# Designing a minibinder against a blue light sensor protein

The target is the blue light sensor protein from the Stenotrophomonas maltophilia group, and the starting design is a 63-residue minibinder.

Target sequence: MPLHVLVYCSQAIPGLTFDQIDDLAKDAAAHNAIAGVTGVLLTDGKRSLQYLEGPEEGLALAYSRIINATSHLGVIELGRSEGGPRRFPYWSMRW

Starting design: QNYSREEIYQITKDNYEWVKAVLEDPDYRKQVRIVGDGSEEEKLRLLREILEFLEALLEAAEQ

The two are predicted to dock like this:
Amino acid sequence: MPLHVLVYCSQAIPGLTFDQIDDLAKDAAAHNAIAGVTGVLLTDGKRSLQYLEGPEEGLALAYSRIINATSHLGVIELGRSEGGPRRFPYWSMRW
Amino acid sequence: QNYSREEIYQITKDNYEWVKAVLEDPDYRKQVRIVGDGSEEEKLRLLREILEFLEALLEAAEQ
């Protein structure tokens, strides 16, 4: 099954701690696992960059949750890639 | 909420430089969080893959 990639950035709302970000990522990872989505989040507490990969349908569900989340603002899709092997076979956001 | 082509390019480039800085500066790396499974080594390898993906986006946008 070919995997799609989605990369986006966003701005964290003021006052989020790293512990709160970890909790939000844990919740997202549970939903992403069901959808077959894996990925990584880079953040400095003010801005975030996320890289997600998974089946097209799973990414659509994950992205819908992302754009509706109240923990960040200014979601900007930077790019997509269609089809290809899973680049991170030993990496999961499942917690 | 539509961004121009030039704005998306610059935002993508800013994020590329950010990931590059995280990879190149161990002291700065202490001030960011890479959320995911795996060891620090695996997370750095992942960031290098992300850097390559962003580079490809920049190259495509430069056409």

Every structure and every binding outcome below was computed, and none has been measured.

## Trial 1: I8M

Problem: Residue 8 of the binder is on helix 1, where I8 only grazes I76 of the target. I8M swaps a branched side chain for a longer, more flexible one that is still hydrophobic. Is binding to the target predicted to be worse or better with I8M?

Solution: Better. M8 now rests firmly against I76, probably because its extra length lets it reach that residue. The gain comes even though L46 loses its contacts with the target's F88 and W91, and F53 its contact with Y51. M8 joins the baseline.

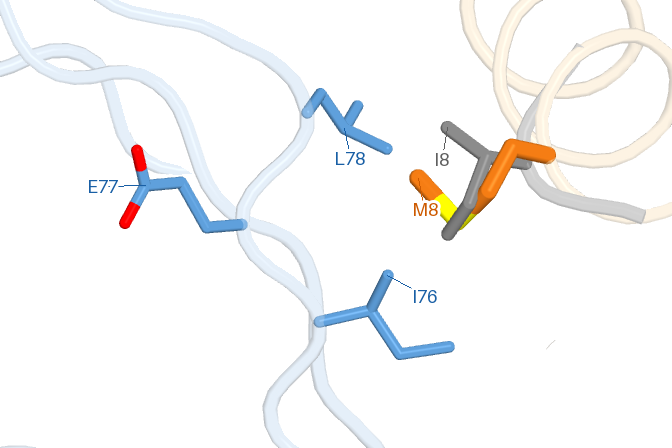
Close-up of I8M with target residues I76, E77 and L78; the old side chain is gray, the new one orange and the target's residues blue. Only one of the repeated predictions is pictured each time, with dashes for its possible hydrogen bonds; only those that persist from model to model count as bonds in the text.

## Trial 2: L46M

Problem: L46 is on helix 3 of the binder and lies against V40 of the target. L46M keeps the side chain hydrophobic but makes it unbranched and more flexible. I need a binder predicted to be at least as good as the baseline. Does the L46M variant clear that bar?

Solution: Yes, it matches it, with no clear change in predicted binding. M46 touches G39 and Y51 as well as V40, and the binder's A56 picks up F88. These added contacts don't translate into a predicted gain, and the model doesn't show why. The baseline keeps L46.

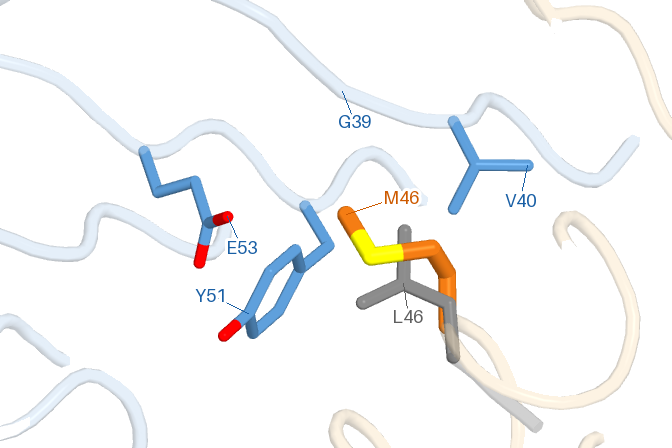
Close-up of L46M with target residues G39, V40, Y51 and E53.

## Trial 3: T12D and L54Y

Problem: Two substitutions arrive together. T12, on helix 1, has a marginal contact with the target's L78. L54, on helix 3, has light contact with V7, L49 and L78. T12D introduces a negative charge, and L54Y a larger aromatic ring with a hydroxyl. How does the pair change predicted affinity for the target?

Solution: It probably lowers it. Y54 does settle against L49 and L78, but N15 loses its contacts with those same two residues, and V35 lets go of A25. D12 gains nothing, and a charge beside greasy L78 may be a poor match. The trial can't say which substitution does the harm. Neither is kept.

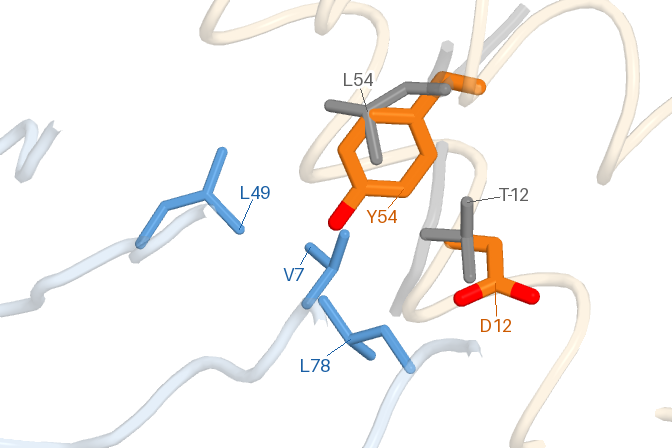
Close-up of L54Y and T12D with target residues V7, L49 and L78.

## Trial 4: Y3N and E49S

Problem: Y3, in the loop before helix 1, lies against I76 of the target. E49, on helix 3, has only a light touch on Y51. Y3N replaces an aromatic ring with a small polar group, and E49S removes a negative charge. What's the predicted verdict on Y3N with E49S?

Solution: Neutral. Predicted binding is about unchanged. N3 keeps just a faint contact with I76, and S49 is only loosely near R87 and F88. Losing most of the tyrosine's contact has no visible cost here, perhaps because it sits at the end of the chain, though a paired trial can't rule out two effects that cancel. The baseline stands.

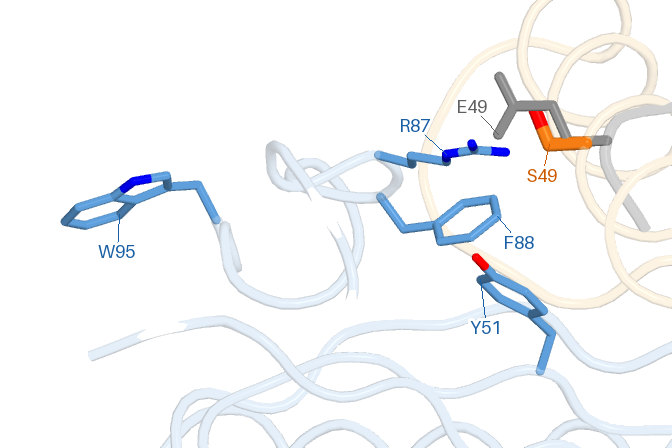
Close-up of E49S with target residues Y51, R87, F88 and W95.

## Trial 5: T12V and E52W

Problem: T12 still has its marginal contact with L78, while E52, on helix 3, has no steady contact with the target. T12V trades a hydroxyl for a methyl group, and E52W puts a large aromatic ring where a charge was. Is binding predicted to be worse or better with both?

Solution: Neither; it's about unchanged. The new contacts are plentiful: V12 meets L78, W91 and W95, and W52 lies against R86. Elsewhere in the binder, R5 reaches W95, K43 reaches V40 and E49 reaches Y51. More contact doesn't bring stronger predicted binding, and the contacts alone don't explain that. T12 and E52 remain.

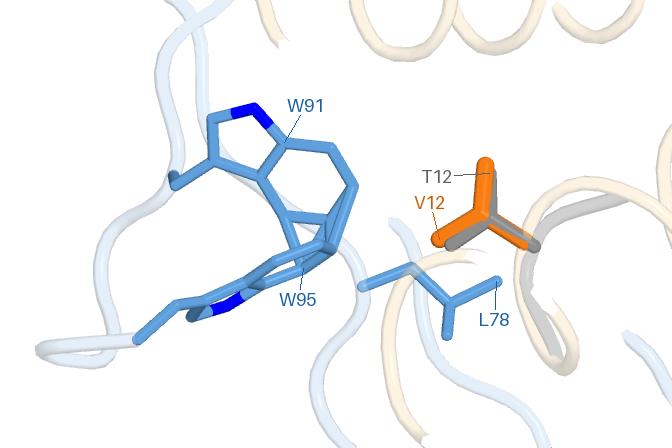
Close-up of T12V with target residues L78, W91 and W95.

## Trial 6: E49L

Problem: This time E49 changes alone. Its light touch on Y51 gives way to a leucine, which is hydrophobic and uncharged. Does the E49L variant clear the bar of predicted binding at least as good as the baseline?

Solution: Yes, it matches it. L49 rests against R87 of the target. A greasy side chain beside a positive charge isn't an obvious improvement, which may be why nothing is gained. E49 stays in the baseline.

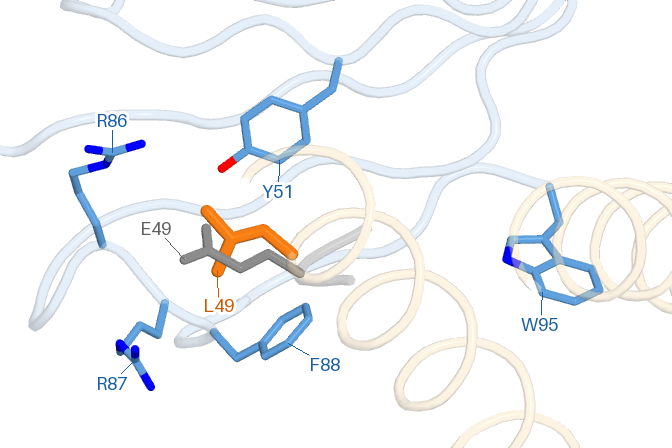
Close-up of E49L with target residues Y51, R86, R87, F88 and W95.

## Trial 7: I34W and I50Y

Problem: I34 is on the binder's strand and brushes V40, L41 and L42 of the target. I50, on helix 3, lies against Y51. Both become large aromatics, I34W and I50Y. How does this change predicted affinity?

Solution: It probably lowers it, and by a large margin. Yet W34 sits against L42, and Y50 touches V7, L49, Q50 and Y51, with its side chain hydrogen-bonded to the backbone of Q50. One possible reading is that the added bulk strains the fit in ways a contact list doesn't show. The two substitutions can't be separated here, and both are dropped.

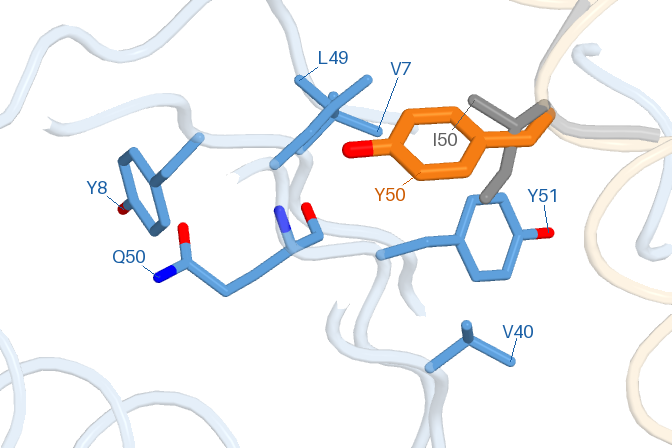
Close-up of I50Y with target residues V7, Y8, V40, L49, Q50 and Y51.

## Trial 8: V35F and L46M

Problem: V35, on the binder's strand, lies against A25 and L41 of the target, and its backbone hydrogen-bonds with the backbone of L41. L46 again lies against V40. V35F brings in an aromatic ring, and L46M returns as its partner. What's the predicted verdict on the pair?

Solution: Neutral, with binding about unchanged. F35 spreads over I21, D22, A25, L41 and T43 and keeps the backbone bond, while M46 touches G39, V40 and Y51. The larger surface seems to be tolerated without being rewarded. The baseline keeps V35 and L46.

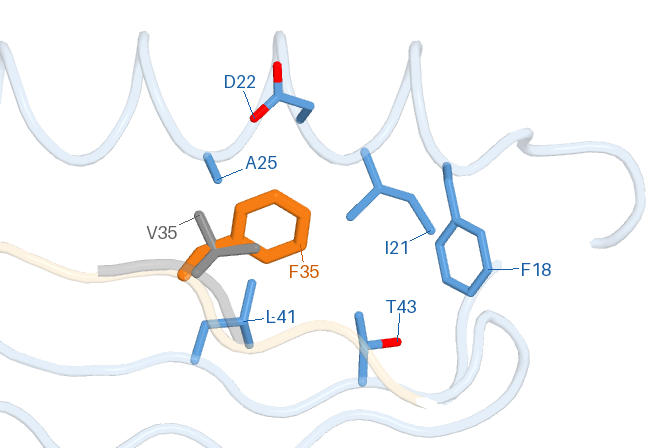
Close-up of V35F with target residues F18, I21, D22, A25, L41 and T43.

## Trial 9: V35Q

Problem: Here the same valine becomes a polar glutamine. V35Q gives up hydrophobic contact near A25 and L41 but could form hydrogen bonds through its side chain. Is binding predicted to be worse or better with V35Q?

Solution: Neither; it's about the same. Q35 hydrogen-bonds to D22 of the target, and the backbone bond with L41 survives. E49 also forms a salt bridge with R87. The new polar contact may simply make up for the lost hydrophobic one. V35 stays.

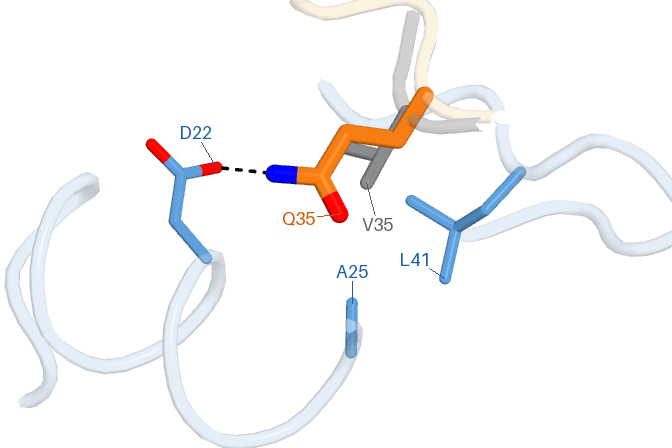
Close-up of V35Q with target residues D22, A25 and L41.

## Trial 10: N15H and L54N

Problem: N15, on helix 1, lies against L49 and L78 of the target, and L54, on helix 3, lightly touches V7, L49 and L78. N15H adds an aromatic ring, while L54N makes a greasy position polar. Is this variant predicted to be at least as good as the baseline?

Solution: Yes, it matches it. H15 keeps both contacts and adds C9, while N54 has only faint contact with V7 and L78. Elsewhere, K43 meets V40, I50 meets L49, and E49 pairs with R87. L54 had little contact to lose, which may be why a polar replacement does no visible harm. Neither substitution is carried forward.

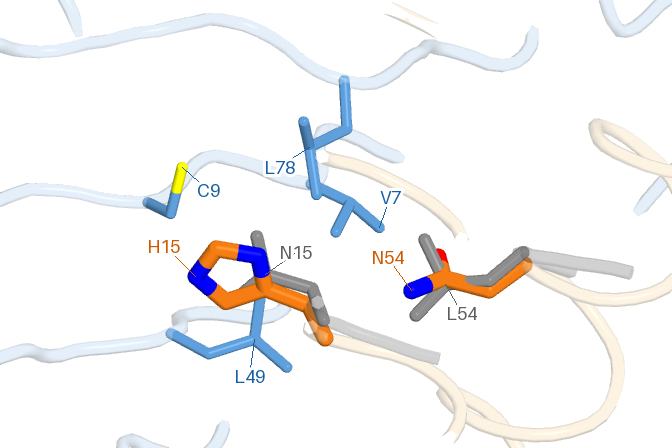
Close-up of N15H and L54N with target residues V7, C9, L49 and L78.

## Trial 11: R33W

Problem: R33, on the binder's strand, lies against F18 of the target, and its backbone hydrogen-bonds with the backbone of T43. R33W removes a positive charge and adds a broad aromatic ring. How does it change predicted affinity?

Solution: It probably leaves it unchanged. W33 covers F18, I21 and T43, and the backbone bond holds. E49 gains Y51 and L54 gains L78, while V32 loses D44. Extra aromatic contact may offset the loss of a positive charge near the target's acidic D19 and D22. R33 remains.

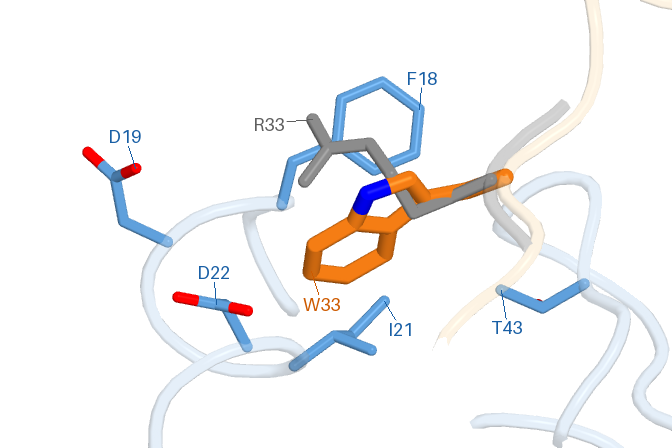
Close-up of R33W with target residues F18, D19, I21, D22 and T43.

## Trial 12: F53L

Problem: F53, on helix 3, lies against V7, G79 and R80 of the target. F53L keeps the position hydrophobic but gives up the aromatic ring. What's the predicted verdict on F53L?

Solution: Neutral. Binding is predicted to be about unchanged, although the contacts shift: L53 touches F88 and W91 instead. K43 gains V40 and E49 pairs with R87, but R45 ends up near R87, with like charges close together. The position seems to need a hydrophobic side chain more than an aromatic one. F53 stays.

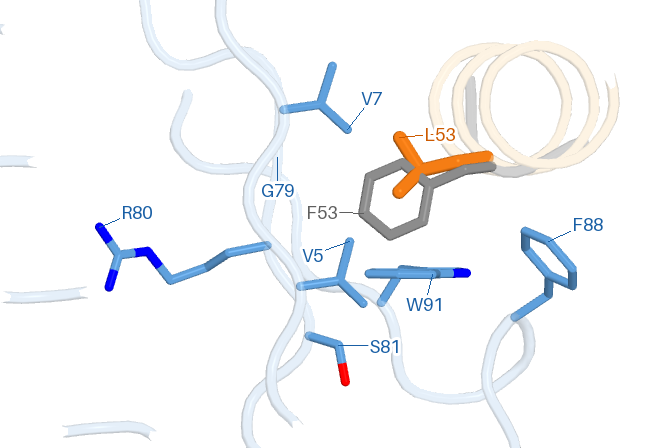
Close-up of F53L with target residues V5, V7, G79, R80, S81, F88 and W91.

## Trial 13: N15Y and E49K

Problem: N15 lies against L49 and L78, and E49 lightly touches Y51. N15Y adds a large aromatic ring, and E49K reverses a charge. Is binding predicted to be worse or better with the two together?

Solution: Neither; it's about unchanged. Y15 reaches C9, R47 and L49 but gives up L78, and W18 loses L49. K49 lies against Y51 and forms a salt bridge with E53, so the reversed charge finds an acidic partner on the target. The baseline is untouched.

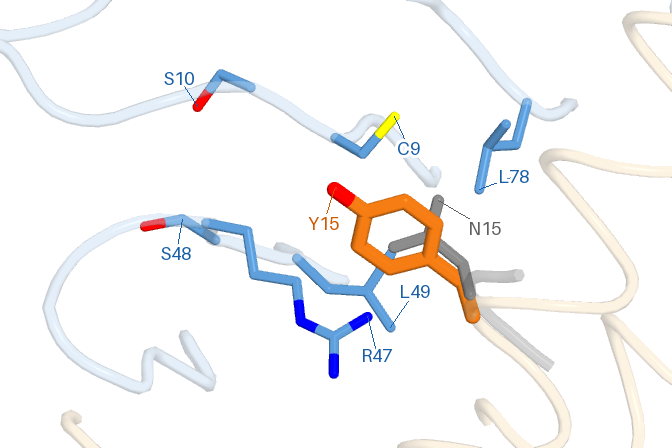
Close-up of N15Y with target residues C9, S10, R47, S48, L49 and L78.

## Trial 14: I34Y

Problem: I34 brushes V40, L41 and L42 from the binder's strand. I34Y tests a large aromatic at this position on its own. Is it predicted to bind at least as well as the baseline?

Solution: No, it falls short. Y34 makes fuller contact with V40 and L42, L47 gains L42, and E49 pairs with R87, yet predicted binding weakens. The likeliest reason is size, with the ring too bulky for a spot that suits isoleucine. I34 stays.

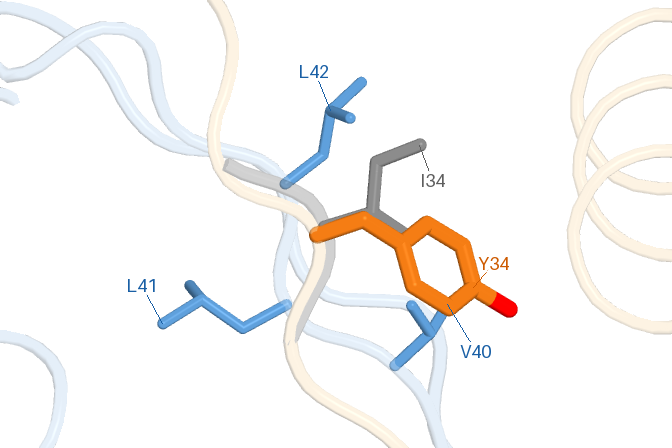
Close-up of I34Y with target residues V40, L41 and L42.

## Trial 15: W18M and A56G

Problem: W18, on helix 1, covers L42, T43, D44, R47, S48 and L49 of the target. A56, on helix 3, has no steady contact. W18M replaces a broad ring with a slim chain, and A56G removes a methyl group. How does the pair change predicted affinity?

Solution: It probably lowers it. M18 holds on to only L42 and R47, and L47's new contact with L42 doesn't make up for that. The lost aromatic surface is the likelier cause, though glycine can also loosen a helix and the two weren't tested apart. W18 and A56 stay.

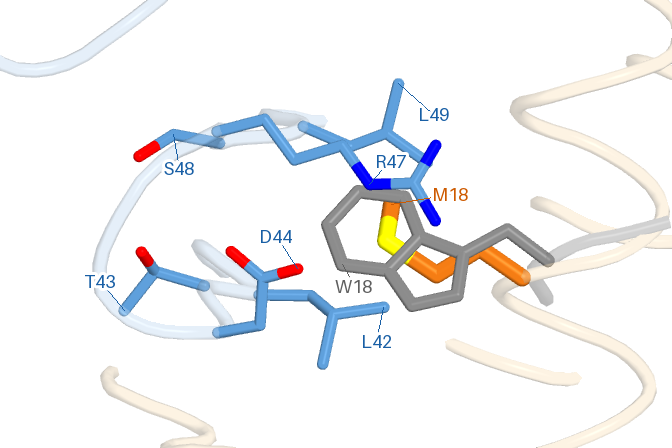
Close-up of W18M with target residues L42, T43, D44, R47, S48 and L49.

## Trial 16: I50A

Problem: I50, on helix 3, lies against Y51 of the target. I50A cuts the side chain down to a single methyl group. What's the predicted verdict on I50A?

Solution: Favourable: predicted binding improves. A50 still touches Y51, L46 adds G39, and E49 now lies against Y51 too. These are modest changes, and they don't fully explain why a smaller side chain should do better. A50 enters the baseline alongside M8.

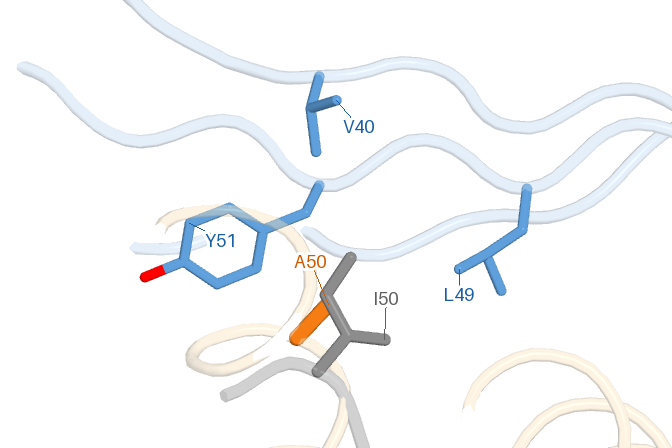
Close-up of I50A with target residues V40, L49 and Y51.

## Trial 17: I11V

Problem: I11, on helix 1, lies against I76 of the target. I11V trims one carbon and stays hydrophobic. Is binding predicted to be worse or better with I11V?

Solution: Neither; it's about the same. V11 has only faint contact with C9, I76 and L78, so the shorter side chain loosens its hold. That loss has no visible price, perhaps because M8 also covers I76. I11 is kept.

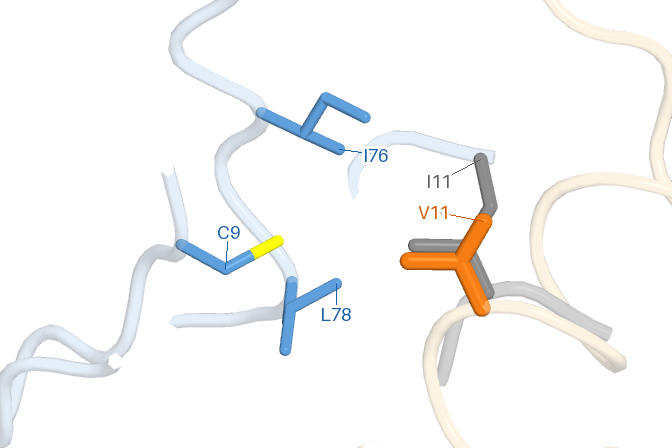
Close-up of I11V with target residues C9, I76 and L78.

## Trial 18: D37L and A50L

Problem: D37, in the loop after the binder's strand, grazes A29, A33 and G39 of the target. A50 touches Y51. D37L replaces a charge with a greasy side chain, and A50L restores bulk on helix 3. Does the double variant clear the bar set by the baseline?

Solution: Yes, and it's predicted to surpass it. L37 rests against A29, and L50 reaches V7, L49 and Y51. V35 also gains D22, while I11 loses I76, N15 loses C9, and R45 sits near R86, a like charge. Swapping a charge for a hydrophobic group beside alanines probably helps, but the two substitutions share the credit. Both are carried forward.

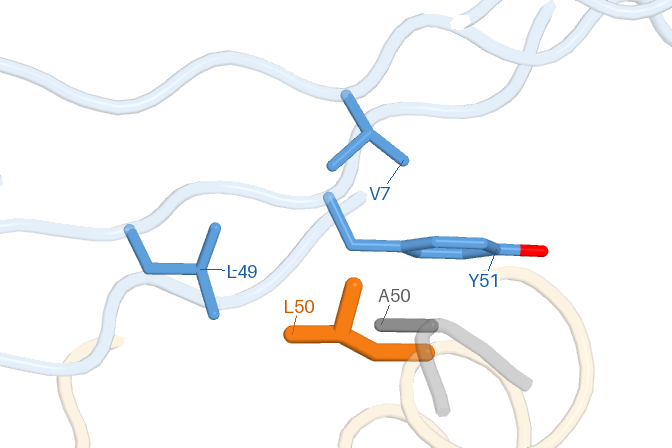
Close-up of A50L with target residues V7, L49 and Y51.

## The best design

The best design combines I8M, D37L and I50L, and its predicted binding is far better than the starting design's.

Final design: QNYSREEMYQITKDNYEWVKAVLEDPDYRKQVRIVGLGSEEEKLRLLRELLEFLEALLEAAEQ

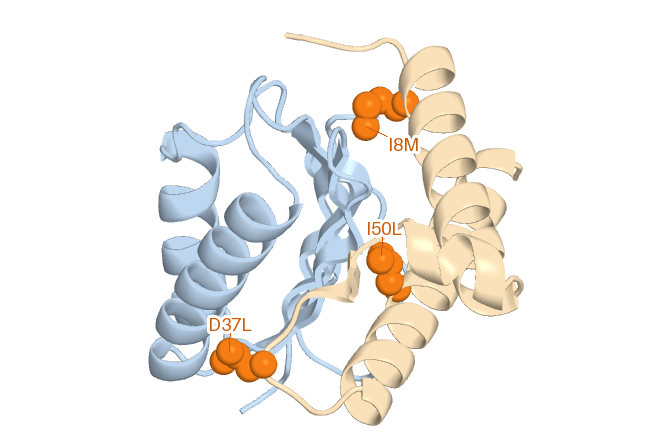
The whole final complex, with the target pale blue, the binder pale orange and the side chains that differ from the start shown as orange spheres.

## What this target wants from a binder

The predictions favor a largely hydrophobic interface. On helix 1, W18 covers the stretch from L42 to L49, and a broad aromatic looks worth keeping there: methionine did worse, albeit alongside A56G. Position 8 favors a long, flexible, hydrophobic side chain, and methionine reaches I76, L78 and W95 in the final model.

On helix 3, position 50 faces V7, L49 and Y51. Alanine improved on isoleucine, and leucine then did well together with D37L. Tyrosine there belonged to the worst pair, so a large aromatic is a risk, though I34W shares the blame. In the loop, leucine at position 37 suits the patch around A29, again with credit shared.

On the strand, I34 is best left alone. Tyrosine weakened predicted binding by itself, and tryptophan was part of that same worst pair. The neighbouring positions 33 and 35 are more forgiving, and their backbone bonds to T43 and L41 held through every side chain tried.

Other positions also tolerate change. Position 49 accepted serine, leucine and lysine with no clear effect, the first and last in pairs. Its glutamate can still pair with R86 or R87, and does so with R86 in the final model. Positions 11, 46 and 53 took other hydrophobic side chains without a clear change.

What should be avoided? Bulk at position 34 comes first, followed by the loss of W18's broad surface. A negative charge at position 12 is also suspect, though it was tried only with L54Y. Above all, extra contacts shouldn't be taken as proof of better binding: several variants here gained them and were predicted to be no better, or even worse.